# Side-chain changes in a minibinder against FabZ

The target is 3-hydroxyacyl-[acyl-carrier-protein] dehydratase FabZ.

Target sequence: MQFNISDIIKILPHSYPFLLVDRVIECDPSKSIKAIKNVTFNEPFFIGHFPNHPIMPGVLIVESLAQASAICILGKGSKSTMENKVVYLMSIENAKFRKPVTPGDTLILQADFKNARLSVCKFECFAYVGEEKVAEATILAMLQNI

Starting binder sequence: DSEQIEFLKRVAEAIVEYMRDRSEEAFPDLEVEVKSDESFSLDEEKGQVILFLNAKVVLRPKN

Structure prediction before any mutation:
């Protein structure tokens, strides 16, 4: 399954400028997802990060992976389908940060569903630029009713 | 390379702070603690310092 930005806006509660996922290129609902984040110089998170040396904050790479994971679990639904649900990042396990991400990069966000217990979902996540893995983490995210 | 390590320490701190802030917003009636550990290794083949991070949110009732 593939999702464009109009689809993603209906799935996730995030809005500009905190919605980071631009496109879903592959999704097997509740199993795996591959998504895209285009990294451009015009993004607000480059303000002061860093003068003459723009680097995407590592925390936003993790947030991008969490958003991809949320899309994988919530699927291609409407905002009414995810009504009264919010996704919280509960833990990051075995995270590795290997290489800076800079303007002009396209992040490939891969998230593989591992298991769920109660309202907590576990994903094994990878971020790539080209074929190079720039970050990885196992993420625990909680689905919570508002 | 001490500059790479200092940069990666700030990355780890930013992630922990982000997790704390999000959790405090989501659970305003609970005490929030983020427990973390980090370590660094050298990938000798690539000459890269790699940050390893574990972090988790711990929620407790307020007094």
């Amino acid at each position: 399954m593939q999702f464009n930005i109009s689809d993603i806006i209906k799935i996730l509660p995030h809005s500009y400028p905190f919605l980071l996922v631009d496109r879903v290129i592959e999704c097997d609902p509740s199993k795996s997802i591959k998504a895209i984040k285009n990294v451009t110089f015009n993004e607000p998170f480059f303000i002061g990060h860093f003068p003459n040396h723009p680097i995407m904050p590592g925390v936003l790479i993790v947030e991008s992976l969490a958003q991809a994971s949320a899309i994988c679990i919530l699927g291609k639904g409407s905002k009414s389908t995810m009504e009264n649900k919010v996704v919280y990042l509960m833990s990051i396990e075995n995270a590795k940060f290997r290489k800076p991400v800079t303007p002009g990069d396209t992040l490939i966000l891969q998230a593989d569903f591992k298991n769920a217990r109660l309202s907590v979902c576990k994903f094994e996540c990878f971020a790539y630029v080209g074929e190079e893995k720039v970050a990885e983490a196992t993420i625990l995210a909680m689905l919570q009713n508002i | 390379d001490s500059e790479q390590i200092e940069f990666l320490k700030r990355v780890a701190e930013a992630i922990v702070e982000y997790m704390r802030d999000r959790s405090e917003e989501a659970f305003p009636d609970l005490e929030v603690e983020v427990k973390s550990d980090e370590s660094f290794s050298l990938d000798e083949e690539k000459g890269q310092v790699i940050l390893f991070l574990n972090a988790k949110v711990v929620l407790r009732p307020k007094n």

All structures and binding changes described here are computed predictions, not experimental observations.

## K9R

K9R ranks about level with the parent, meaning the best design so far, here the starting sequence. Neither lysine nor arginine at this position in the binder's helix keeps steady contact with FabZ, which probably explains the indifference. The parent stays.

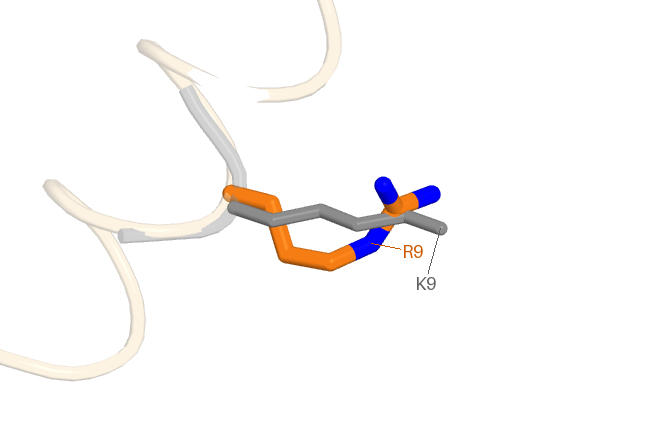
K9R, with the old side chain in gray and the new in orange; target residues, otherwise blue, are too distant to be drawn. Throughout, dashed lines are the polar contacts of just the one model drawn; the text counts only contacts that most of the models share.

## A26F

A26F is predicted to be harmless but brings no advantage, and is not kept. In the binder's helix, Ala26 touches target Tyr88. Phenylalanine also reaches target Val86, while binder Ser23 gains a hydrogen bond to target Tyr88. Added contacts need not improve a design.

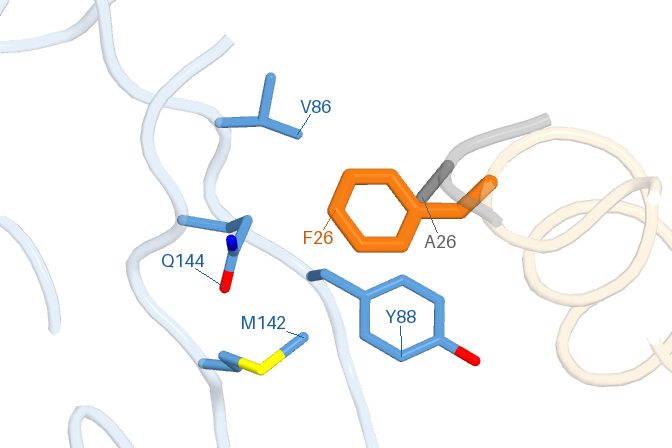
A26F beside target Val86, Tyr88, Met142 and Gln144.

## K46R

With K46R, predicted binding is essentially unchanged, so lysine stays. Lys46, in a binder loop, only grazes target Glu132, whereas arginine forms a salt bridge with it. Meanwhile, binder Tyr18 stops packing against target Glu63, which may offset any gain.

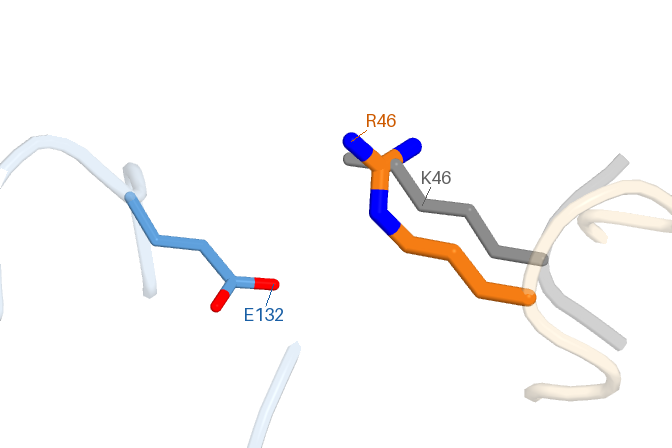
K46R with target Glu132.

## M19V

The M19V candidate is predicted to bind more weakly and is dropped. Met19 extends from the binder's helix to target Ser91 and Ile92; with valine, the binder cannot be placed reliably. A short, branched side chain may fail to span that gap, and valine also suits helices less well.

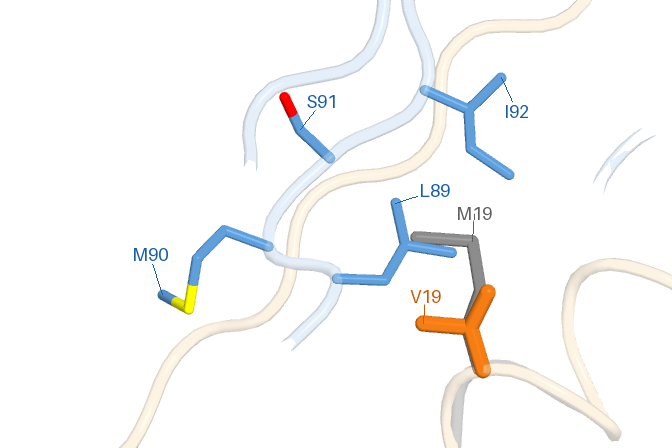
M19V near target Leu89, Met90, Ser91 and Ile92.

## L59F

L59F leaves the ranking much as it was and is not adopted. On the binder's second strand, Leu59 just brushes target Met90, and phenylalanine rests against it more fully. Aromatic rings often pair well with methionine, but here the contact seems to add little.

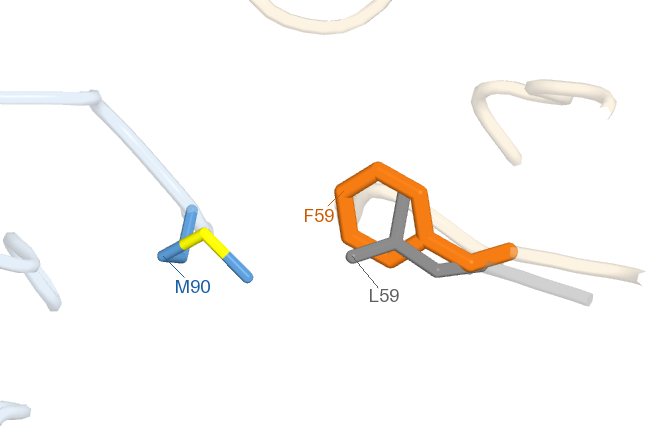
L59F with target Met90.

## I15L + F52Y

I15L + F52Y ranks worse, and neither change is kept. In the parent, helix residue Ile15 lies against target Val59 and Phe97, and strand residue Phe52 against target Lys96. The candidate has no dependable modelled arrangement. Leucine's different branching may fit the hydrophobic patch poorly, but either change could be responsible.

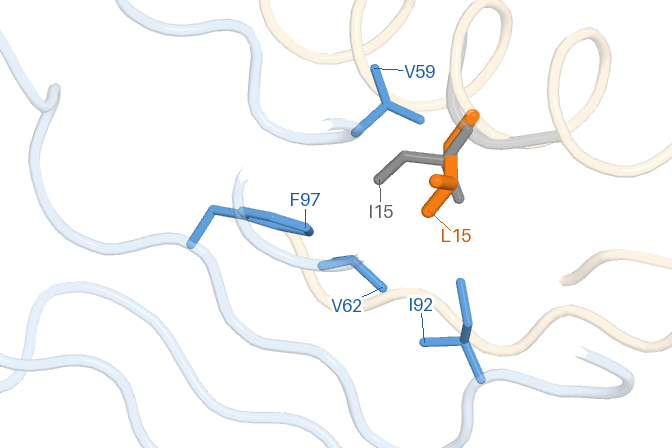
I15L among target Val59, Val62, Ile92 and Phe97.

## A14E + R22Q

A14E + R22Q is predicted to bind more tightly and becomes the parent. Both positions are in the binder's helix. Ala14 scarcely reaches target Val59, whereas Glu14 lies against it and hydrogen-bonds to target His49. Arg22 has no steady partner, but Gln22 contacts target Tyr88 and hydrogen-bonds to the backbone of target Val87 and Leu89. An amide suits exposed backbone because it can both donate and accept hydrogen bonds.

Elsewhere, binder Phe7 trades target Phe50 for Pro100, binder Leu8 and Arg10 meet target Phe97 and Phe50 respectively, and binder Tyr18 loses its packing against target Glu63. The new hydrogen bonds plausibly help, though the credit belongs to the pair.

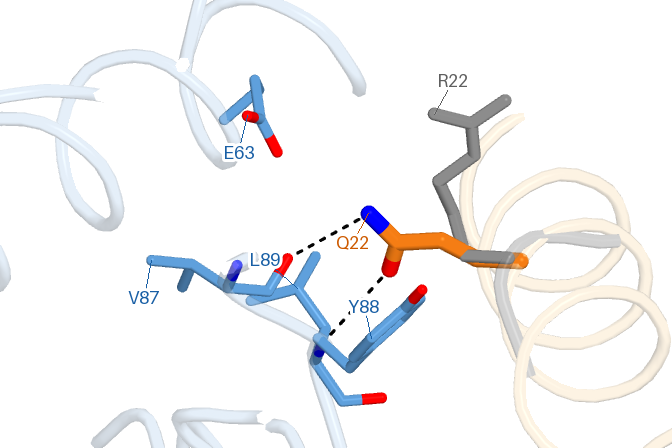
R22Q with target Glu63, Val87, Tyr88 and Leu89.

## Y18H + Q22Y

Together, Y18H + Q22Y are predicted to be harmful, so the parent stands. In the binder's helix, Tyr18 touches target Phe18 and Val59 and hydrogen-bonds to target Glu63; histidine retains only Val59. Binder Tyr22 reaches target Phe18 but gives up glutamine's backbone hydrogen bonds and its contact with target Tyr88. The losses at either position could matter.

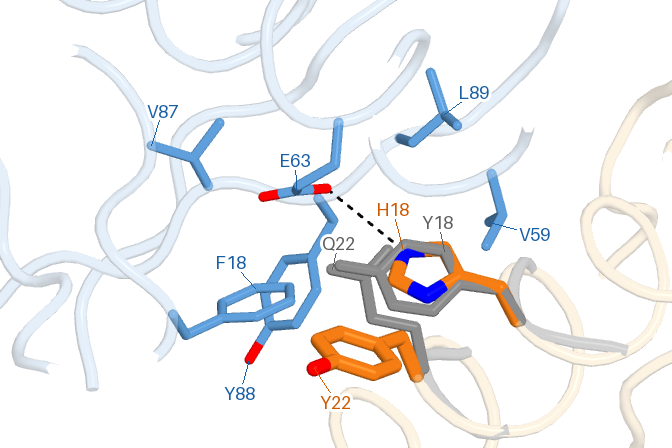
Y18H + Q22Y among target Phe18, Val59, Glu63, Val87, Tyr88 and Leu89.

## Y18Q

Y18Q ranks worse and is set aside. Like histidine, glutamine keeps target Val59 while losing target Phe18 and Glu63. This single change shows that binder position 18 matters in itself, though it removes the ring and the hydroxyl together and cannot distinguish their roles.

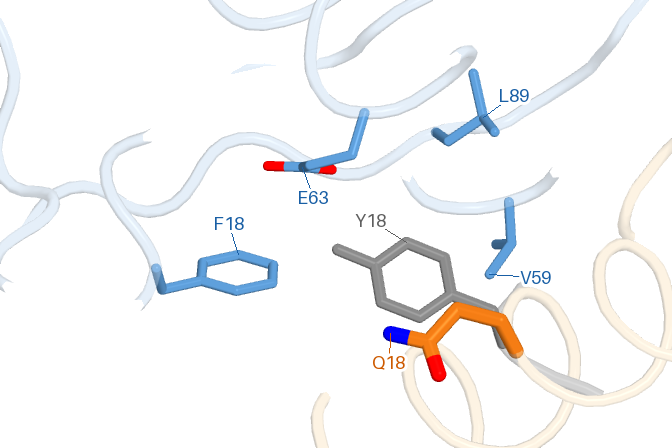
Y18Q near target Phe18, Val59, Glu63 and Leu89.

## L51F

With L51F, the binder is predicted to bind more weakly, and leucine stays. Either residue at this strand position contacts target Phe97 and shares a backbone hydrogen bond with it. The differences appear in the binder's helix: Leu8 loses target Phe97, and Phe7 moves from target Pro100 back to Phe50. The bulkier ring may displace its neighbors.

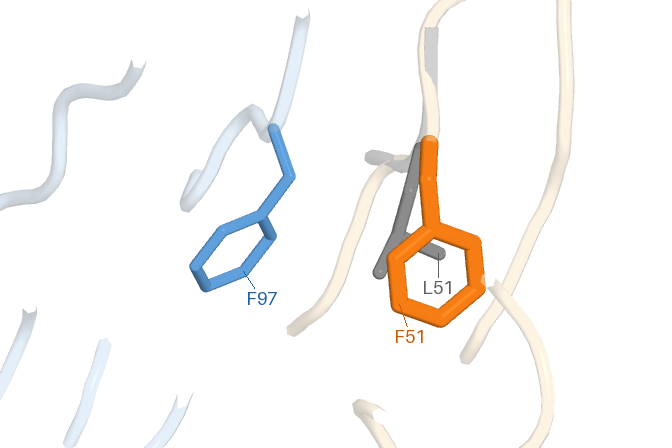
L51F beside target Phe97.

## F27R + A55K

F27R + A55K ranks far worse and is discarded. In the parent, loop residue Phe27 rests on target Met142, and strand residue Ala55 pairs its backbone with target Ile92. No trustworthy placement emerges for the candidate. Long, charged side chains are probably costly beside these nonpolar residues, but the two effects cannot be separated.

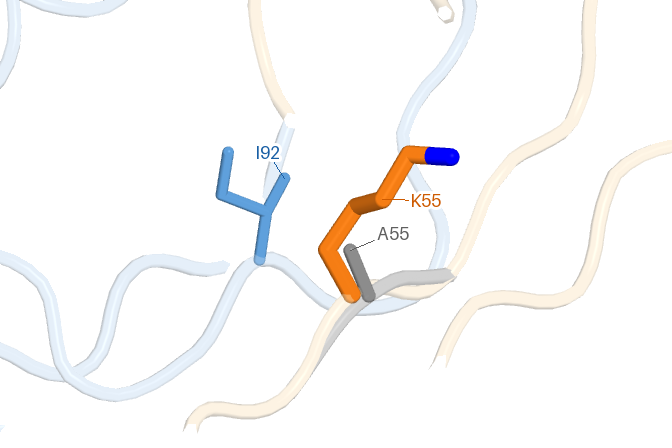
A55K with target Ile92.

## E14L

E14L is predicted to be very harmful, so glutamate remains. Leucine cannot make the hydrogen bond from the binder's helix to target His49, and the modelled complex becomes uncertain. Although Glu14 also touches target Val59, this site appears to favor a polar partner for the histidine over more hydrophobic bulk.

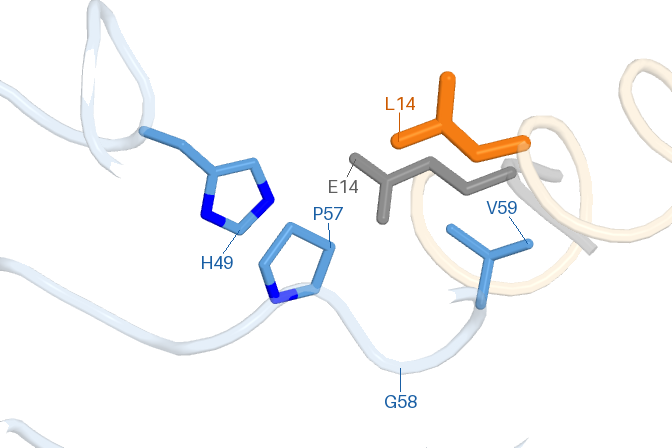
E14L near target His49, Pro57, Gly58 and Val59.

## F52H

F52H ranks better and is carried forward. On the binder's strand, both phenylalanine and histidine lie against target Lys96, so the contacts do not explain the gain. A smaller, more polar ring may simply be better suited to a charged neighbor.

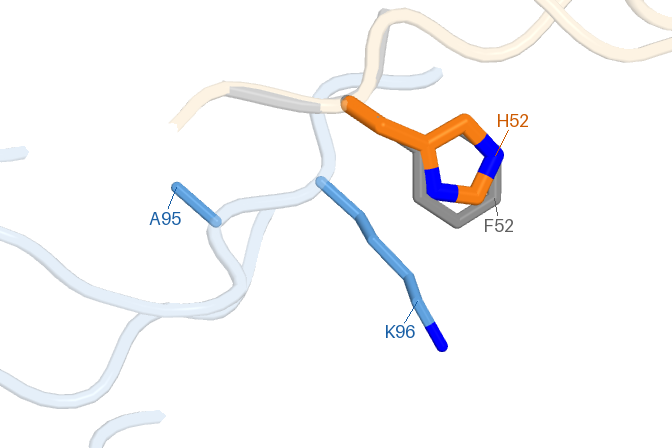
F52H with target Ala95 and Lys96.

## L8Q

L8Q is predicted to be helpful and joins the parent. In the binder's helix, Leu8 makes nonpolar contact with target Phe97, whereas glutamine hydrogen-bonds to that residue's backbone. Target Glu132 also gains a salt bridge from binder Lys46 and a hydrogen bond from binder Gln48.

Some packing disappears: binder Val11, Glu14 and Ile15 lose target Gly58, Val59 and Ile92, respectively. The polar gains apparently outweigh these losses.

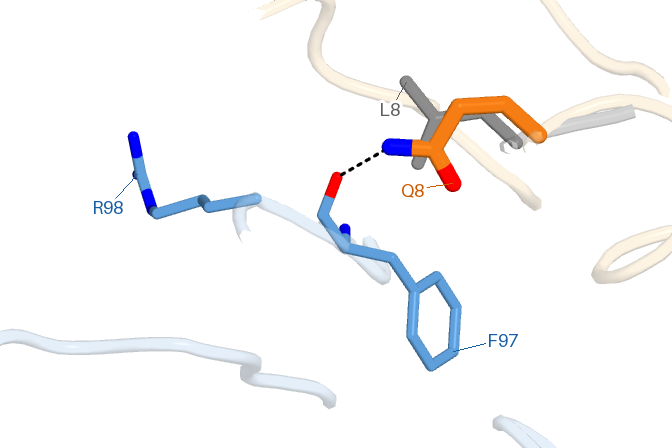
L8Q beside target Phe97 and Arg98.

## E25A + Q48Y

E25A + Q48Y ranks alongside the parent and is not taken up. Binder helix position 25 has no lasting target contact in either form. On the binder's strand, Tyr48 preserves the hydrogen bond to target Glu132 and adds contact with target Arg98 and Lys99, while binder Gln8 gains a hydrogen bond to the Arg98 backbone. The contacts leave it unclear why no benefit follows.

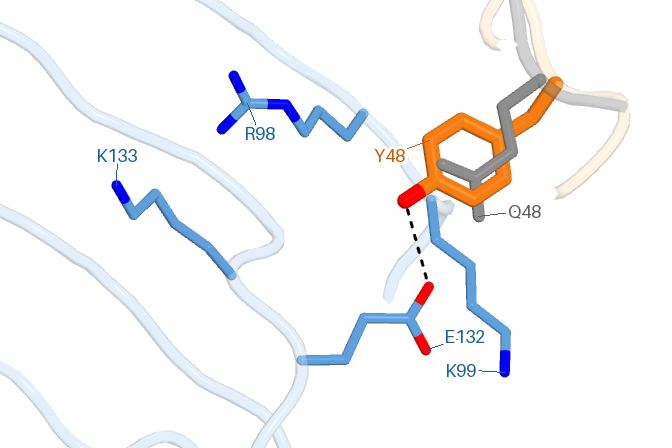
Q48Y among target Arg98, Lys99, Glu132 and Lys133.

## Y18F

Y18F is predicted to be harmless, though no improvement, and tyrosine stays. Phenylalanine keeps target Val59 but loses the contact with target Phe18 and the hydrogen bond to target Glu63. Glutamine loses the same partners and ranks worse, as does the pair containing histidine. This suggests that a large, hydrophobic ring matters more at binder position 18 than the hydroxyl.

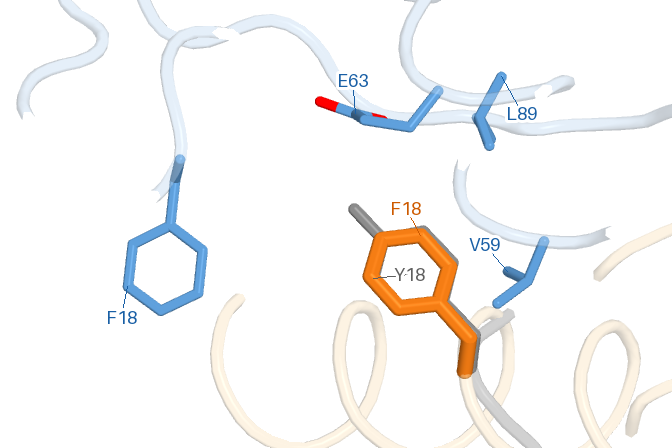
Y18F near target Phe18, Val59, Glu63 and Leu89.

## L51H + L53V

L51H + L53V is predicted to bind far more weakly and is rejected. These binder strand positions keep their backbone hydrogen bonds to target Phe97 and Ala95. However, His51 loses leucine's side-chain contact with Phe97, and Val53 touches Phe97 in place of target Ile92.

Elsewhere, binder Phe7 loses target Pro100 and binder Lys46 loses its salt bridge, while binder Tyr18 and Ala26 gain packing against target Glu63 and Tyr88, respectively. Strand pairing seems insufficient without well-fitted hydrophobic side chains, though neither change is tested alone.

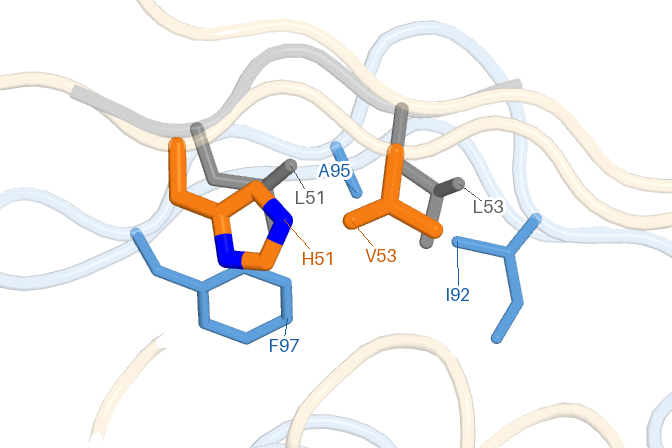
L51H + L53V with target Ile92, Ala95 and Phe97.

## The resulting design

The best design carries A14E + R22Q + F52H + L8Q. It ranks far better than the start, and its interface is predicted with confidence.

Final binder sequence: DSEQIEFQKRVAEEIVEYMRDQSEEAFPDLEVEVKSDESFSLDEEKGQVILHLNAKVVLRPKN

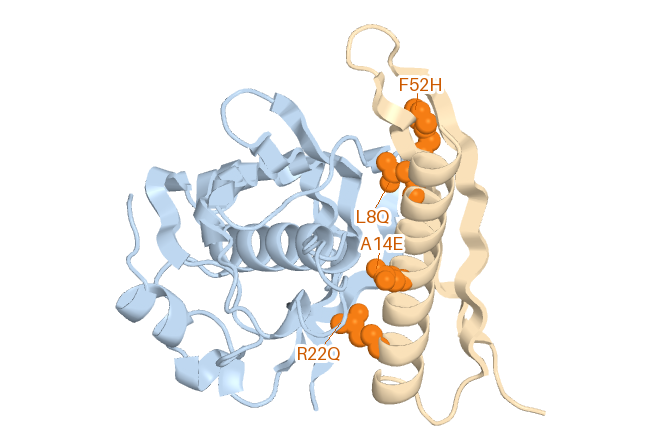
The whole complex, with FabZ in pale blue, the binder in pale orange and side chains that differ from the start as orange spheres.

## What FabZ wants from a binder

The predictions favor a strand that pairs with the target's backbone, supported by a helix. Binder Leu51, Leu53, Ala55 and Val57 pair with target Phe97, Ala95, Ile92 and Met90, respectively. The favored binder has leucines at 51 and 53, a long nonpolar side chain at 19, and tyrosine or phenylalanine at 18. Its Phe7, Ile15 and Phe27 supply further hydrophobic contact, though their individual contributions are untested.

Around this core, the predictions favor polar side chains with specific partners: binder Gln8 for the backbone of target Phe97, binder Glu14 for target His49, and binder Gln22, introduced together with Glu14, for the backbone of target Val87 and Leu89. Histidine is preferred to phenylalanine at binder position 52.

In the binder, the predictions argue against leucine at 14, glutamine at 18, valine at 19 and phenylalanine at 51. They also disfavor I15L + F52Y and Y18H + Q22Y, and especially F27R + A55K and L51H + L53V, which both bring charge or polarity into nonpolar positions. Enlarging side chains at 26, 46, 48 or 59 adds modelled contacts without a clear predicted benefit.